Client: The site on my target, a Cdc6 C-terminal domain-containing protein, mixes greasy helical surface with charged and polar side chains. How can a nanobody cover the first while accommodating the second?

The target is: MDAIKLKRYVIMELIEKKAGDMQNPKVAVPHSEIILNELRTLPIHSKLVLCACIRLFSKDSSAKVTPMNVFTEYKKLVAKYNVNWLSIGKVTEHIKELEMLGFLKCTYPRMGRHQIRYVLIPEPFEIPRYIEVLREDFGKV

The starting nanobody is: QVQLVESGGGLVQAGGSLRLSCAASGFTSNPRYMYWYRQAPGKEREWVAAINKNGVRAEYADSVKGRFTISRDNAKNTVYLQMNSLKPEDTAVYYCYVYYDDDYWGQGTQVTVSA

The predicted pose of the binder on its target:
Amino acid sequence: MDAIKLKRYVIMELIEKKAGDMQNPKVAVPHSEIILNELRTLPIHSKLVLCACIRLFSKDSSAKVTPMNVFTEYKKLVAKYNVNWLSIGKVTEHIKELEMLGFLKCTYPRMGRHQIRYVLIPEPFEIPRYIEVLREDFGKV
Amino acid sequence: QVQLVESGGGLVQAGGSLRLSCAASGFTSNPRYMYWYRQAPGKEREWVAAINKNGVRAEYADSVKGRFTISRDNAKNTVYLQMNSLKPEDTAVYYCYVYYDDDYWGQGTQVTVSA
């Protein structure tokens, strides 16, 4: 992830907070429009990884999502769209890129002697907007 | 199999109230997020409100904040939209929406607010 994309993400977070505090719709470009345009420009495999996360998180919220869960779901989507699948290592790189852009969040709780990595969607109410953009590439998500 | 059924729409005077319901069935587990959208004649469908599974977190479009309240009854797998201080601009077909393994939309319920 290059520094320009990270700076843009930070600026969009500040714009969203200001827009939420203000009643004037003319103050700034809405956060969702800026972030959705960024989503449109992502590589196809980043979009497929996000699709996998959305599908997993739309089910029962009691389940914890790991990168292996994401990889398993990603493989189903890649097969559906006739795209060659990437290794789990490459999928993990896409998870990190999506985290840097704010589409995903990783947490690292300790489970005994081990540190477990969990993946979540920090802005779950934006999911329908993400789906609309992803549908441009894949039809159904 | 999956069904979303909206109810509670109708004709109401400006300043009045309505309570919409959306009964969801056919899901293998409760959807994590449930949404209300609306579509006025000649306009695009717009998001109105959303609620998470346990009902603790809810979000609203700016145009309805303070007037509309979304709530959820997981025992009945039903989401509600309490609409107060209704305005003519709220006139629309209101849709329940869920993403689970696919997009699911209800058929909609008409809300008409007269001046």
């Amino acid at each position: 992830m290059d520094a320009i994309k990270l700076k843009r993400y930070v600026i969009m977070e500040l714009i969203e907070k200001k827009a939420g505090d203000m009643q004037n719709p003319k103050v700034a470009v809405p956060h969702s429009e800026i972030i959705l345009n960024e989503l449109r420009t992502l590589p196809i495999h980043s979009k497929l990884v996000l699709c996998a996360c959305i599908r997993l998180f739309s089910k029962d919220s009691s389940a914890k999502v790991t990168p292996m869960n994401v990889f398993t779901e990603y493989k189903k989507l890649v097969a559906k769209y006739n795209v060659n699948w990437l290794s789990i290592g490459k999928v993990t790189e896409h998870i990190k890129e999506l985290e840097m852009l704010g589409f995903l969040k990783c947490t690292y709780p300790r489970m005994g002697r081990h540190q477990i990595r969990y993946v979540l969607i920090p802005e779950p109410f934006e999911i329908p907007r993400y789906i609309e953009v992803l549908r441009e590439d894949f039809g159904k998500v | 199999q999956v069904q979303l059924v909206e109810s509670g729409g109708g004709l109401v005077q400006a300043g009045g109230s309505l309570r919409l319901s959306c009964a969801a069935s056919g899901f293998t587990s409760n959807p994590r997020y449930m949404y209300w959208y609306r579509q006025a004649p000649g306009k695009e469908r717009e998001w109105v409100a959303a609620i998470n599974k346990n009902g603790v977190r809810a979000e609203y479009a700016d145009s309805v904040k303070g007037r509309f309240t979304i709530s959820r009854d997981n025992a009945k797998n039903t989401v509600y939209l309490q609409m107060n201080s209704l305005k003519p601009e709220d006139t629309a077909v209101y849709y329940c929406y869920v993403y689970y393994d696919d997009d699911y939309w209800g058929q909609g319920t008409q809300v008409t607010v007269s001046a």

Consultant: We can judge variants against the incumbent, the best design so far. Every structure and binding effect here is computed, not measured. Numbering runs sequentially along each chain, without an antibody scheme. Replacements are always in the nanobody.

Client: What do Y33F in CDR1 and D103S in CDR3 do?

Consultant: This variant is predicted to bind more tightly and becomes the incumbent. Without its hydroxyl, ring 33 keeps the target's P124 and F125 and adds F57, plausibly suiting that nonpolar patch. S103 gives up a salt bridge to target R135 and only grazes it and I131, while binder S29 leaves target D60. Neither replacement can take sole credit.

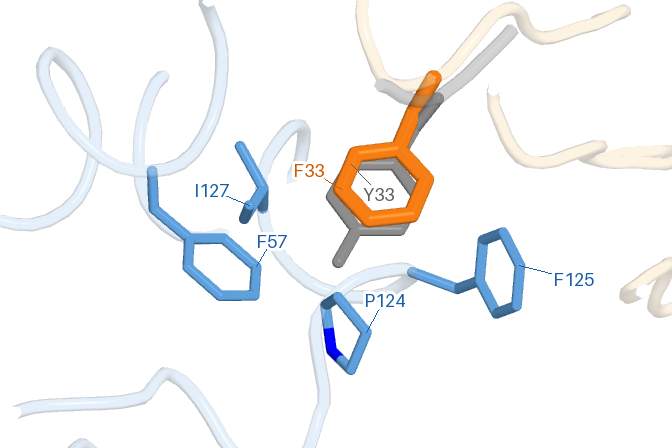
Y33F beside target F57, P124, F125 and I127, with the old side chain gray, the new one orange and the target's residues blue. These views use one predicted model apiece and draw its polar contacts as dashes; the discussion ignores those that don't recur across predictions.

Client: How about Y97S with Y100W, both in CDR3?

Consultant: Predicted binding is much weaker, and no reliable complex emerges. In the incumbent, Y97 rests on target P128 and Y100 on target K59. Serine may strip away a useful ring against proline, or tryptophan may be too bulky.

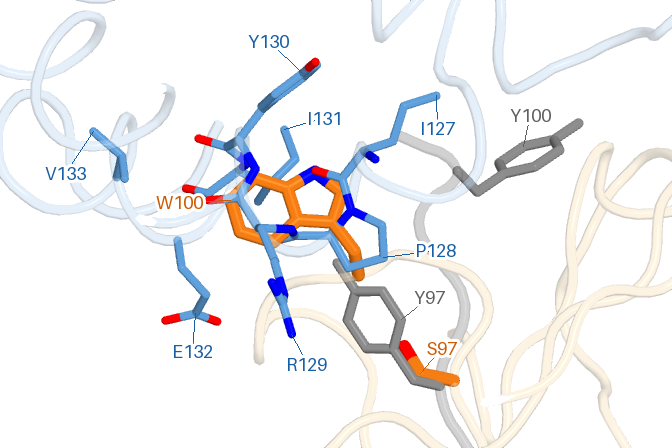
Y100W and Y97S laid onto the earlier design's pose, with target I127, P128, R129 and I131.

Client: And F33L with Y35G?

Consultant: The pair is predicted to bind far more weakly, with no trustworthy placement. F33 covers target F57, P124 and F125, while its CDR1 neighbour Y35 hydrogen-bonds to the P124 backbone and lies against F125 and P128. Losing both rings probably hollows out this face.

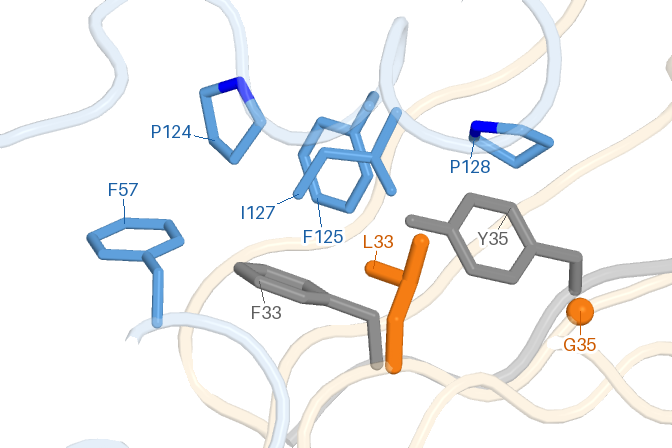
F33L and Y35G laid onto the earlier design's pose, near target F57, P124, F125 and P128.

Client: What follows from E59Y in CDR2 together with Y100F?

Consultant: Tighter binding is predicted, so both carry forward. Binder E59 lay against target F125; tyrosine reaches P124 as well, and a ring may suit these nonpolar partners better than a carboxylate. Framework W47 also meets F125, as binder F33 and A50 lose it. F100 leaves target K59 and merely brushes S58 and D60. The replacements' separate shares are unknown.

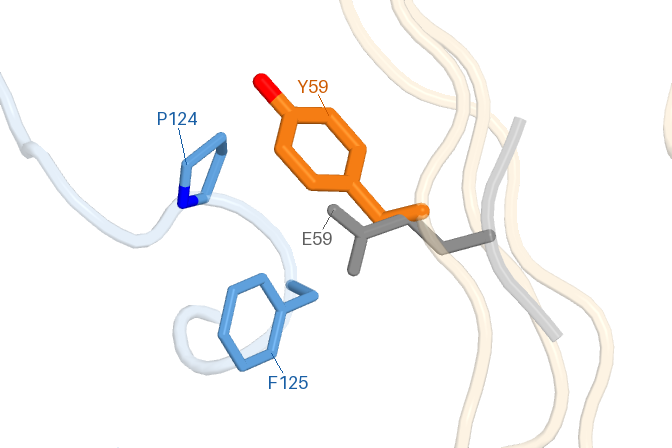
E59Y beside target P124 and F125.

Client: Suppose we try two leucines, F33L and Y35L?

Consultant: That variant is predicted to bind much more weakly, and its position is uncertain. Leucine stays greasy, but lacks the flat face F33 presents to target F57 and P124, and the hydroxyl Y35 offers the P124 backbone. Hydrophobicity alone seems insufficient for this pair.

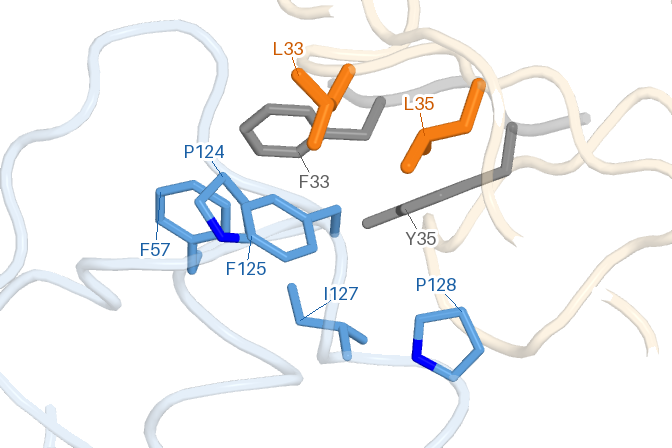
Y35L and F33L with target F57, P124, F125 and P128.

Client: What about R32M in CDR1 and K53Y in CDR2?

Consultant: Together they are predicted to bind more weakly. R32 hydrogen-bonds to the backbone of target F57 and leans on F57 and S58; methionine only touches S58 and S61. Y53 trades a salt bridge with target D60 for packing on S61. Exchanging polar bonds for simple contact may be the cost, though which site matters is unresolved.

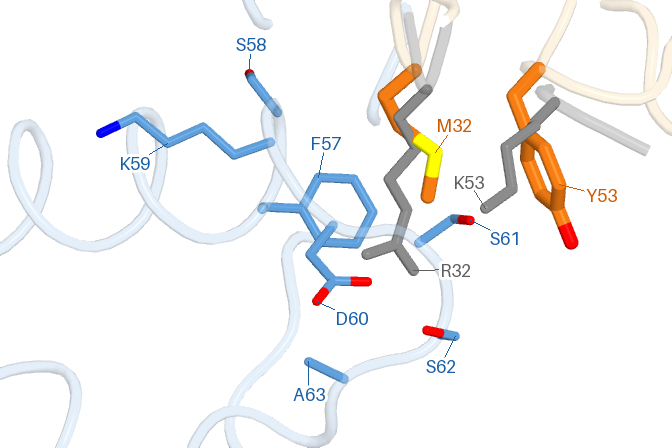
R32M and K53Y near target F57, S58, D60 and S61.

Client: How do Y35W and Y97R fare?

Consultant: Far weaker binding is predicted, without a dependable pose. Both tyrosines sit against target P128. Tryptophan may crowd that spot and miss Y35's backbone hydrogen bond, while arginine would bring charge to a nonpolar ring.

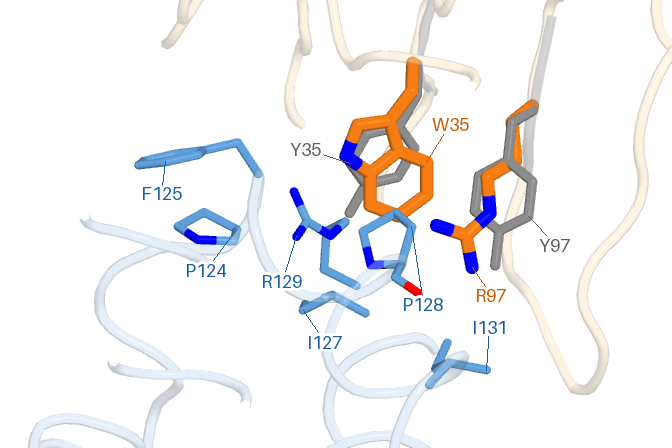
Y35W and Y97R laid onto the earlier design's pose, near target P124, F125, P128 and R129.

Client: What does S103F do alone?

Consultant: It is predicted to bind much more weakly, with no convincing complex. S103 only skims target I131 and R135, so lost contacts explain little. Perhaps a large ring crowds this edge or disturbs CDR3.

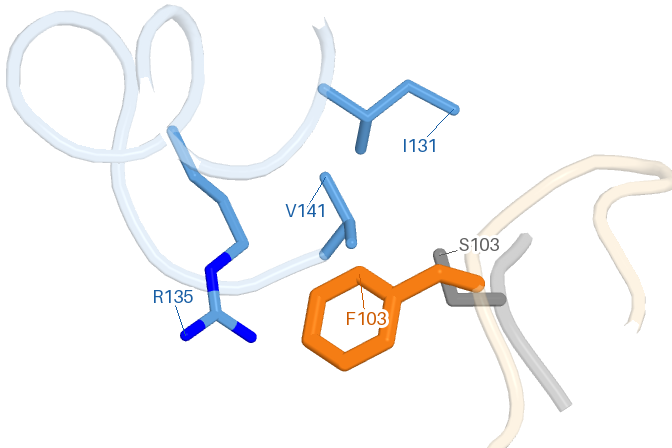
S103F with target I131, R135 and V141.

Client: And Y35E alone?

Consultant: Predicted binding becomes far weaker, and the placement is unreliable. Ionized glutamate cannot donate Y35's hydrogen bond to the target's P124 backbone, and it would put charge beside F125 and P128. This isolates position 35 as sensitive, without separating those explanations.

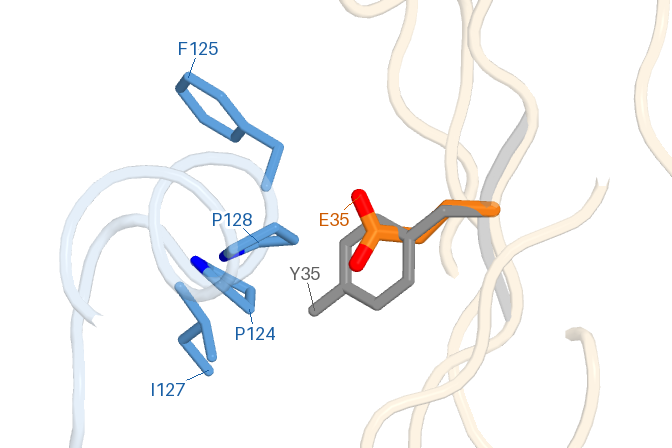
Y35E laid onto the earlier design's pose, near target P124, F125, I127 and P128.

Client: What happens with S29N, R32Y and Y35F, all in CDR1?

Consultant: The trio is predicted to bind much more weakly and has no credible pose. In the incumbent, S29 touches target D60, while R32 and Y35 bond to the backbones of target F57 and P124. F35 keeps the ring without the hydroxyl, which could matter, but the other replacements prevent a clean test.

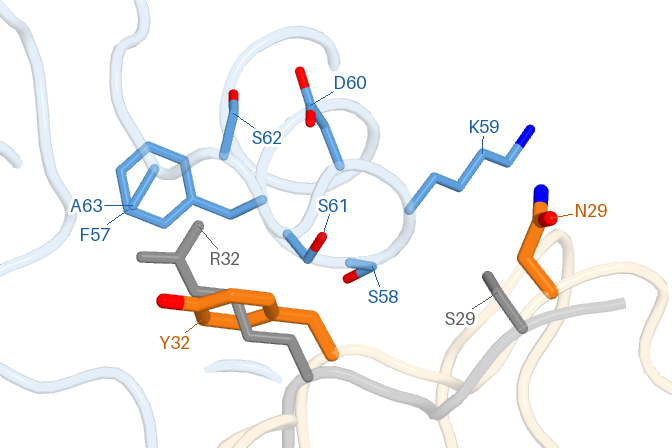
R32Y and S29N near target F57, S58, D60 and S61.

Client: How about S29R, R32L and F100L?

Consultant: Here the prediction is far weaker binding, with the complex unresolved. Arginine at 29 might seem suited to target D60, but L32 cannot make R32's side-chain hydrogen bond to target F57. F100 has only glancing contacts to lose. Position 32 is a suspect, though not a proven one.

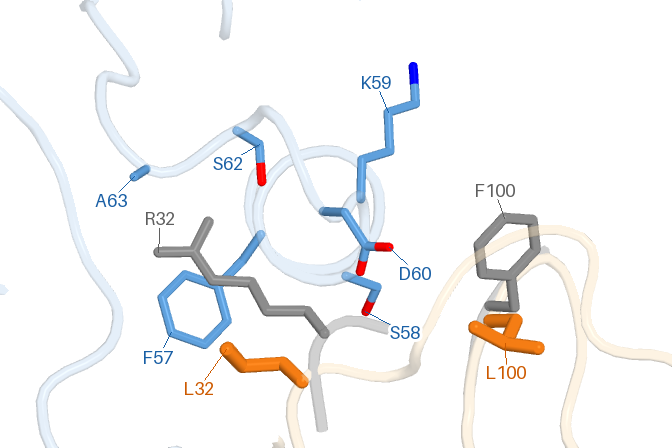
R32L and F100L near target F57, S58, K59 and D60.

Client: What comes of reversing a charge with K53D?

Consultant: It is predicted to bind much more tightly and becomes the incumbent. Lysine packs against target D60 and forms a salt bridge; aspartate instead hydrogen-bonds to target S61. A short acceptor may fit this loop better than a long, flexible cation. Exposed salt bridges often contribute little, because water competes for both charges.

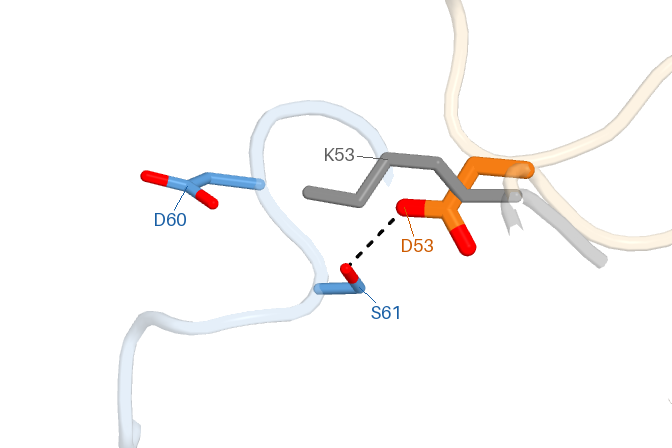
K53D with target D60 and S61.

Client: What about N30I in CDR1?

Consultant: Predicted binding is essentially unchanged, so the incumbent stays. N30 just grazes target K59, and isoleucine finds no lasting partner, consistent with a peripheral position.

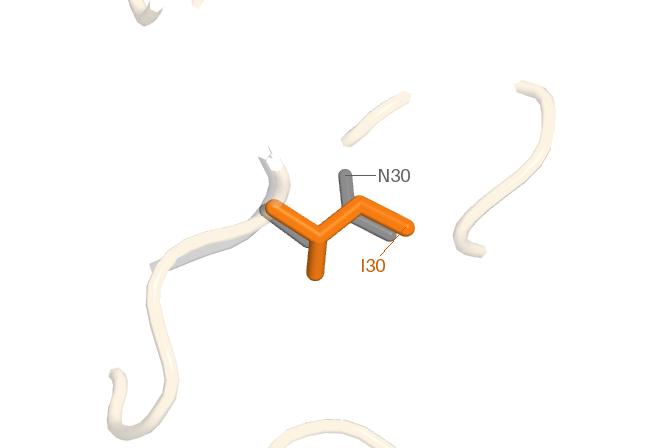
N30I, with no target residue close enough to be drawn.

Client: And N30I combined with A50L and N54S in CDR2?

Consultant: This combination is predicted to bind more tightly, and all three carry forward. L50 meets target F125 as alanine does, perhaps filling the space better. I30 scarcely reaches the target, and position 54 has no steady contact before or after.

Elsewhere, binder F33 gains target I127, Y99 gains V141 and F100 gains K59. Binder Y35 and Y59 lose F125, and Y99 loses a hydrogen bond to target R55. Leucine is a plausible contributor, but no variant isolates it.

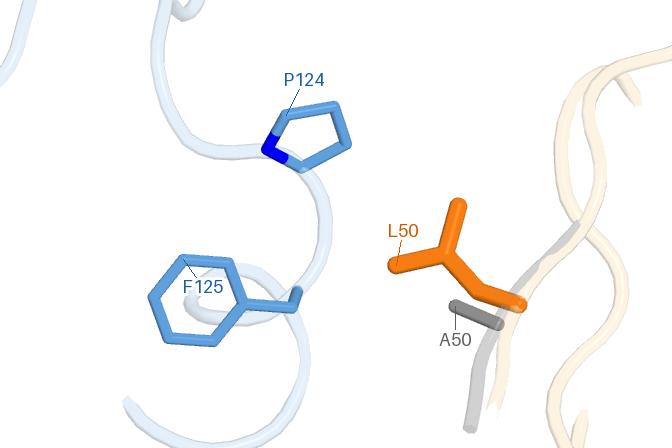
A50L beside target P124 and F125.

Client: What do F33Y, D53E and F100Y do together?

Consultant: They are predicted to bind much more weakly. Y33 keeps target P124 and I127 but loses F57. The longer E53 touches target S61 without aspartate's hydrogen bond, and Y100 only brushes target S58 and K59. Binder D101 also loses its packing on target R55 and its salt bridges to R55 and K59. Modest chemical changes seem to unsettle the wider interface.

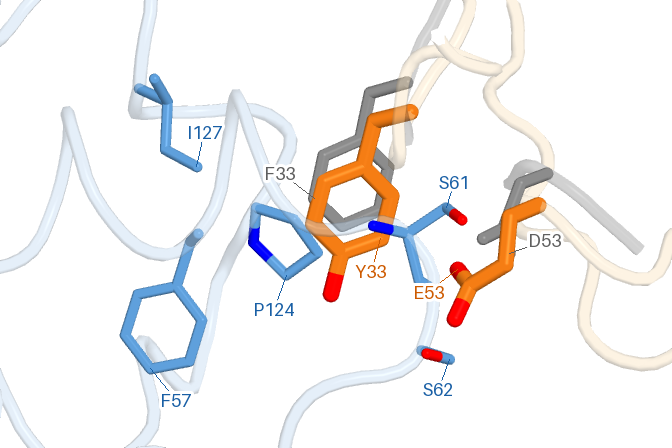
F33Y and D53E with target F57, S61, P124 and I127.

Client: How about R32M, F100Y and D102Y?

Consultant: Much weaker binding is predicted, with no reliable arrangement. M32 cannot supply arginine's side-chain bond to the target's F57 backbone, and Y102 cannot keep D102's salt bridge to target R135. Y100 alters the ring resting on target K59. Losing polar anchors in separate loops may explain it.

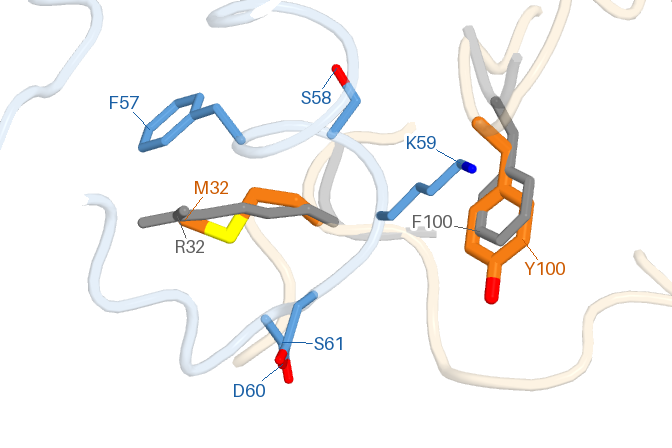
R32M and F100Y near target F57, S58, K59 and S61.

Client: And L50M with Y99E?

Consultant: This pair is predicted to bind far more weakly and lacks a dependable pose. Y99 in CDR3 nestles among target I54, R55, S58, I131 and V141, hydrogen-bonding to the V141 backbone. Glutamate would replace that broad ring with a charge in largely nonpolar surroundings. That seems more disruptive than methionine against target F125, though the two are not separated.

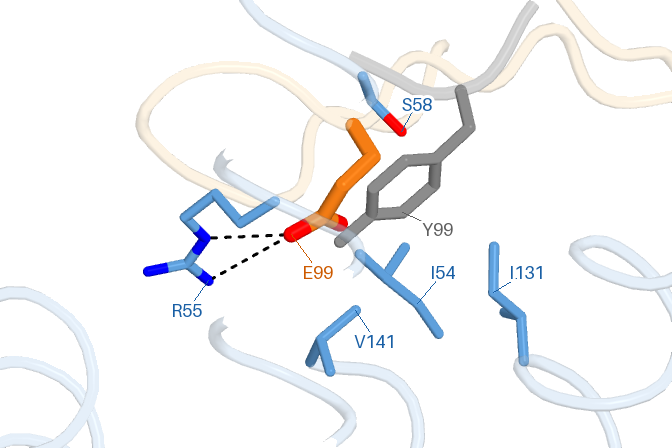
Y99E among target I54, R55, S58, I131 and V141.

Client: Which design comes out best overall?

Consultant: The one carrying N30I, Y33F, A50L, K53D, N54S, E59Y, Y100F and D103S. It has a confidently modelled interface and is predicted to bind much more tightly than the start.

Its sequence is: QVQLVESGGGLVQAGGSLRLSCAASGFTSIPRFMYWYRQAPGKEREWVALINDSGVRAYYADSVKGRFTISRDNAKNTVYLQMNSLKPEDTAVYYCYVYFDDSYWGQGTQVTVSA

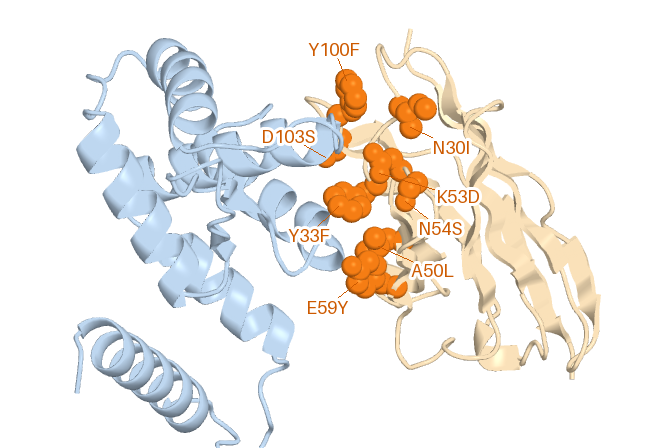
The whole final complex, with the target pale blue, the binder pale orange and side chains that differ from the start as orange spheres.

Client: So what does this target want from a binder?

Consultant: The predictions favor rings and other nonpolar side chains over the greasy patch. Binder F33 covers target F57, P124 and I127; W47 and L50 meet F125; Y35, Y37 and Y97 meet P128. Tyrosines at 35 and 99 pair packing with hydrogen bonds to the target's backbone.

Around that core, they favor a short aspartate at 53 for target S61, R32 for the F57 backbone, F100 against K59, and acidic D101 and D102 facing R55, K59 and R135.

The clearest things to avoid are glutamate at 35, a bulky ring at 103 and lysine in place of D53. Replacing R32, Y97 or Y99 also accompanies weaker predicted binding, but always alongside other replacements, so those preferences are less certain.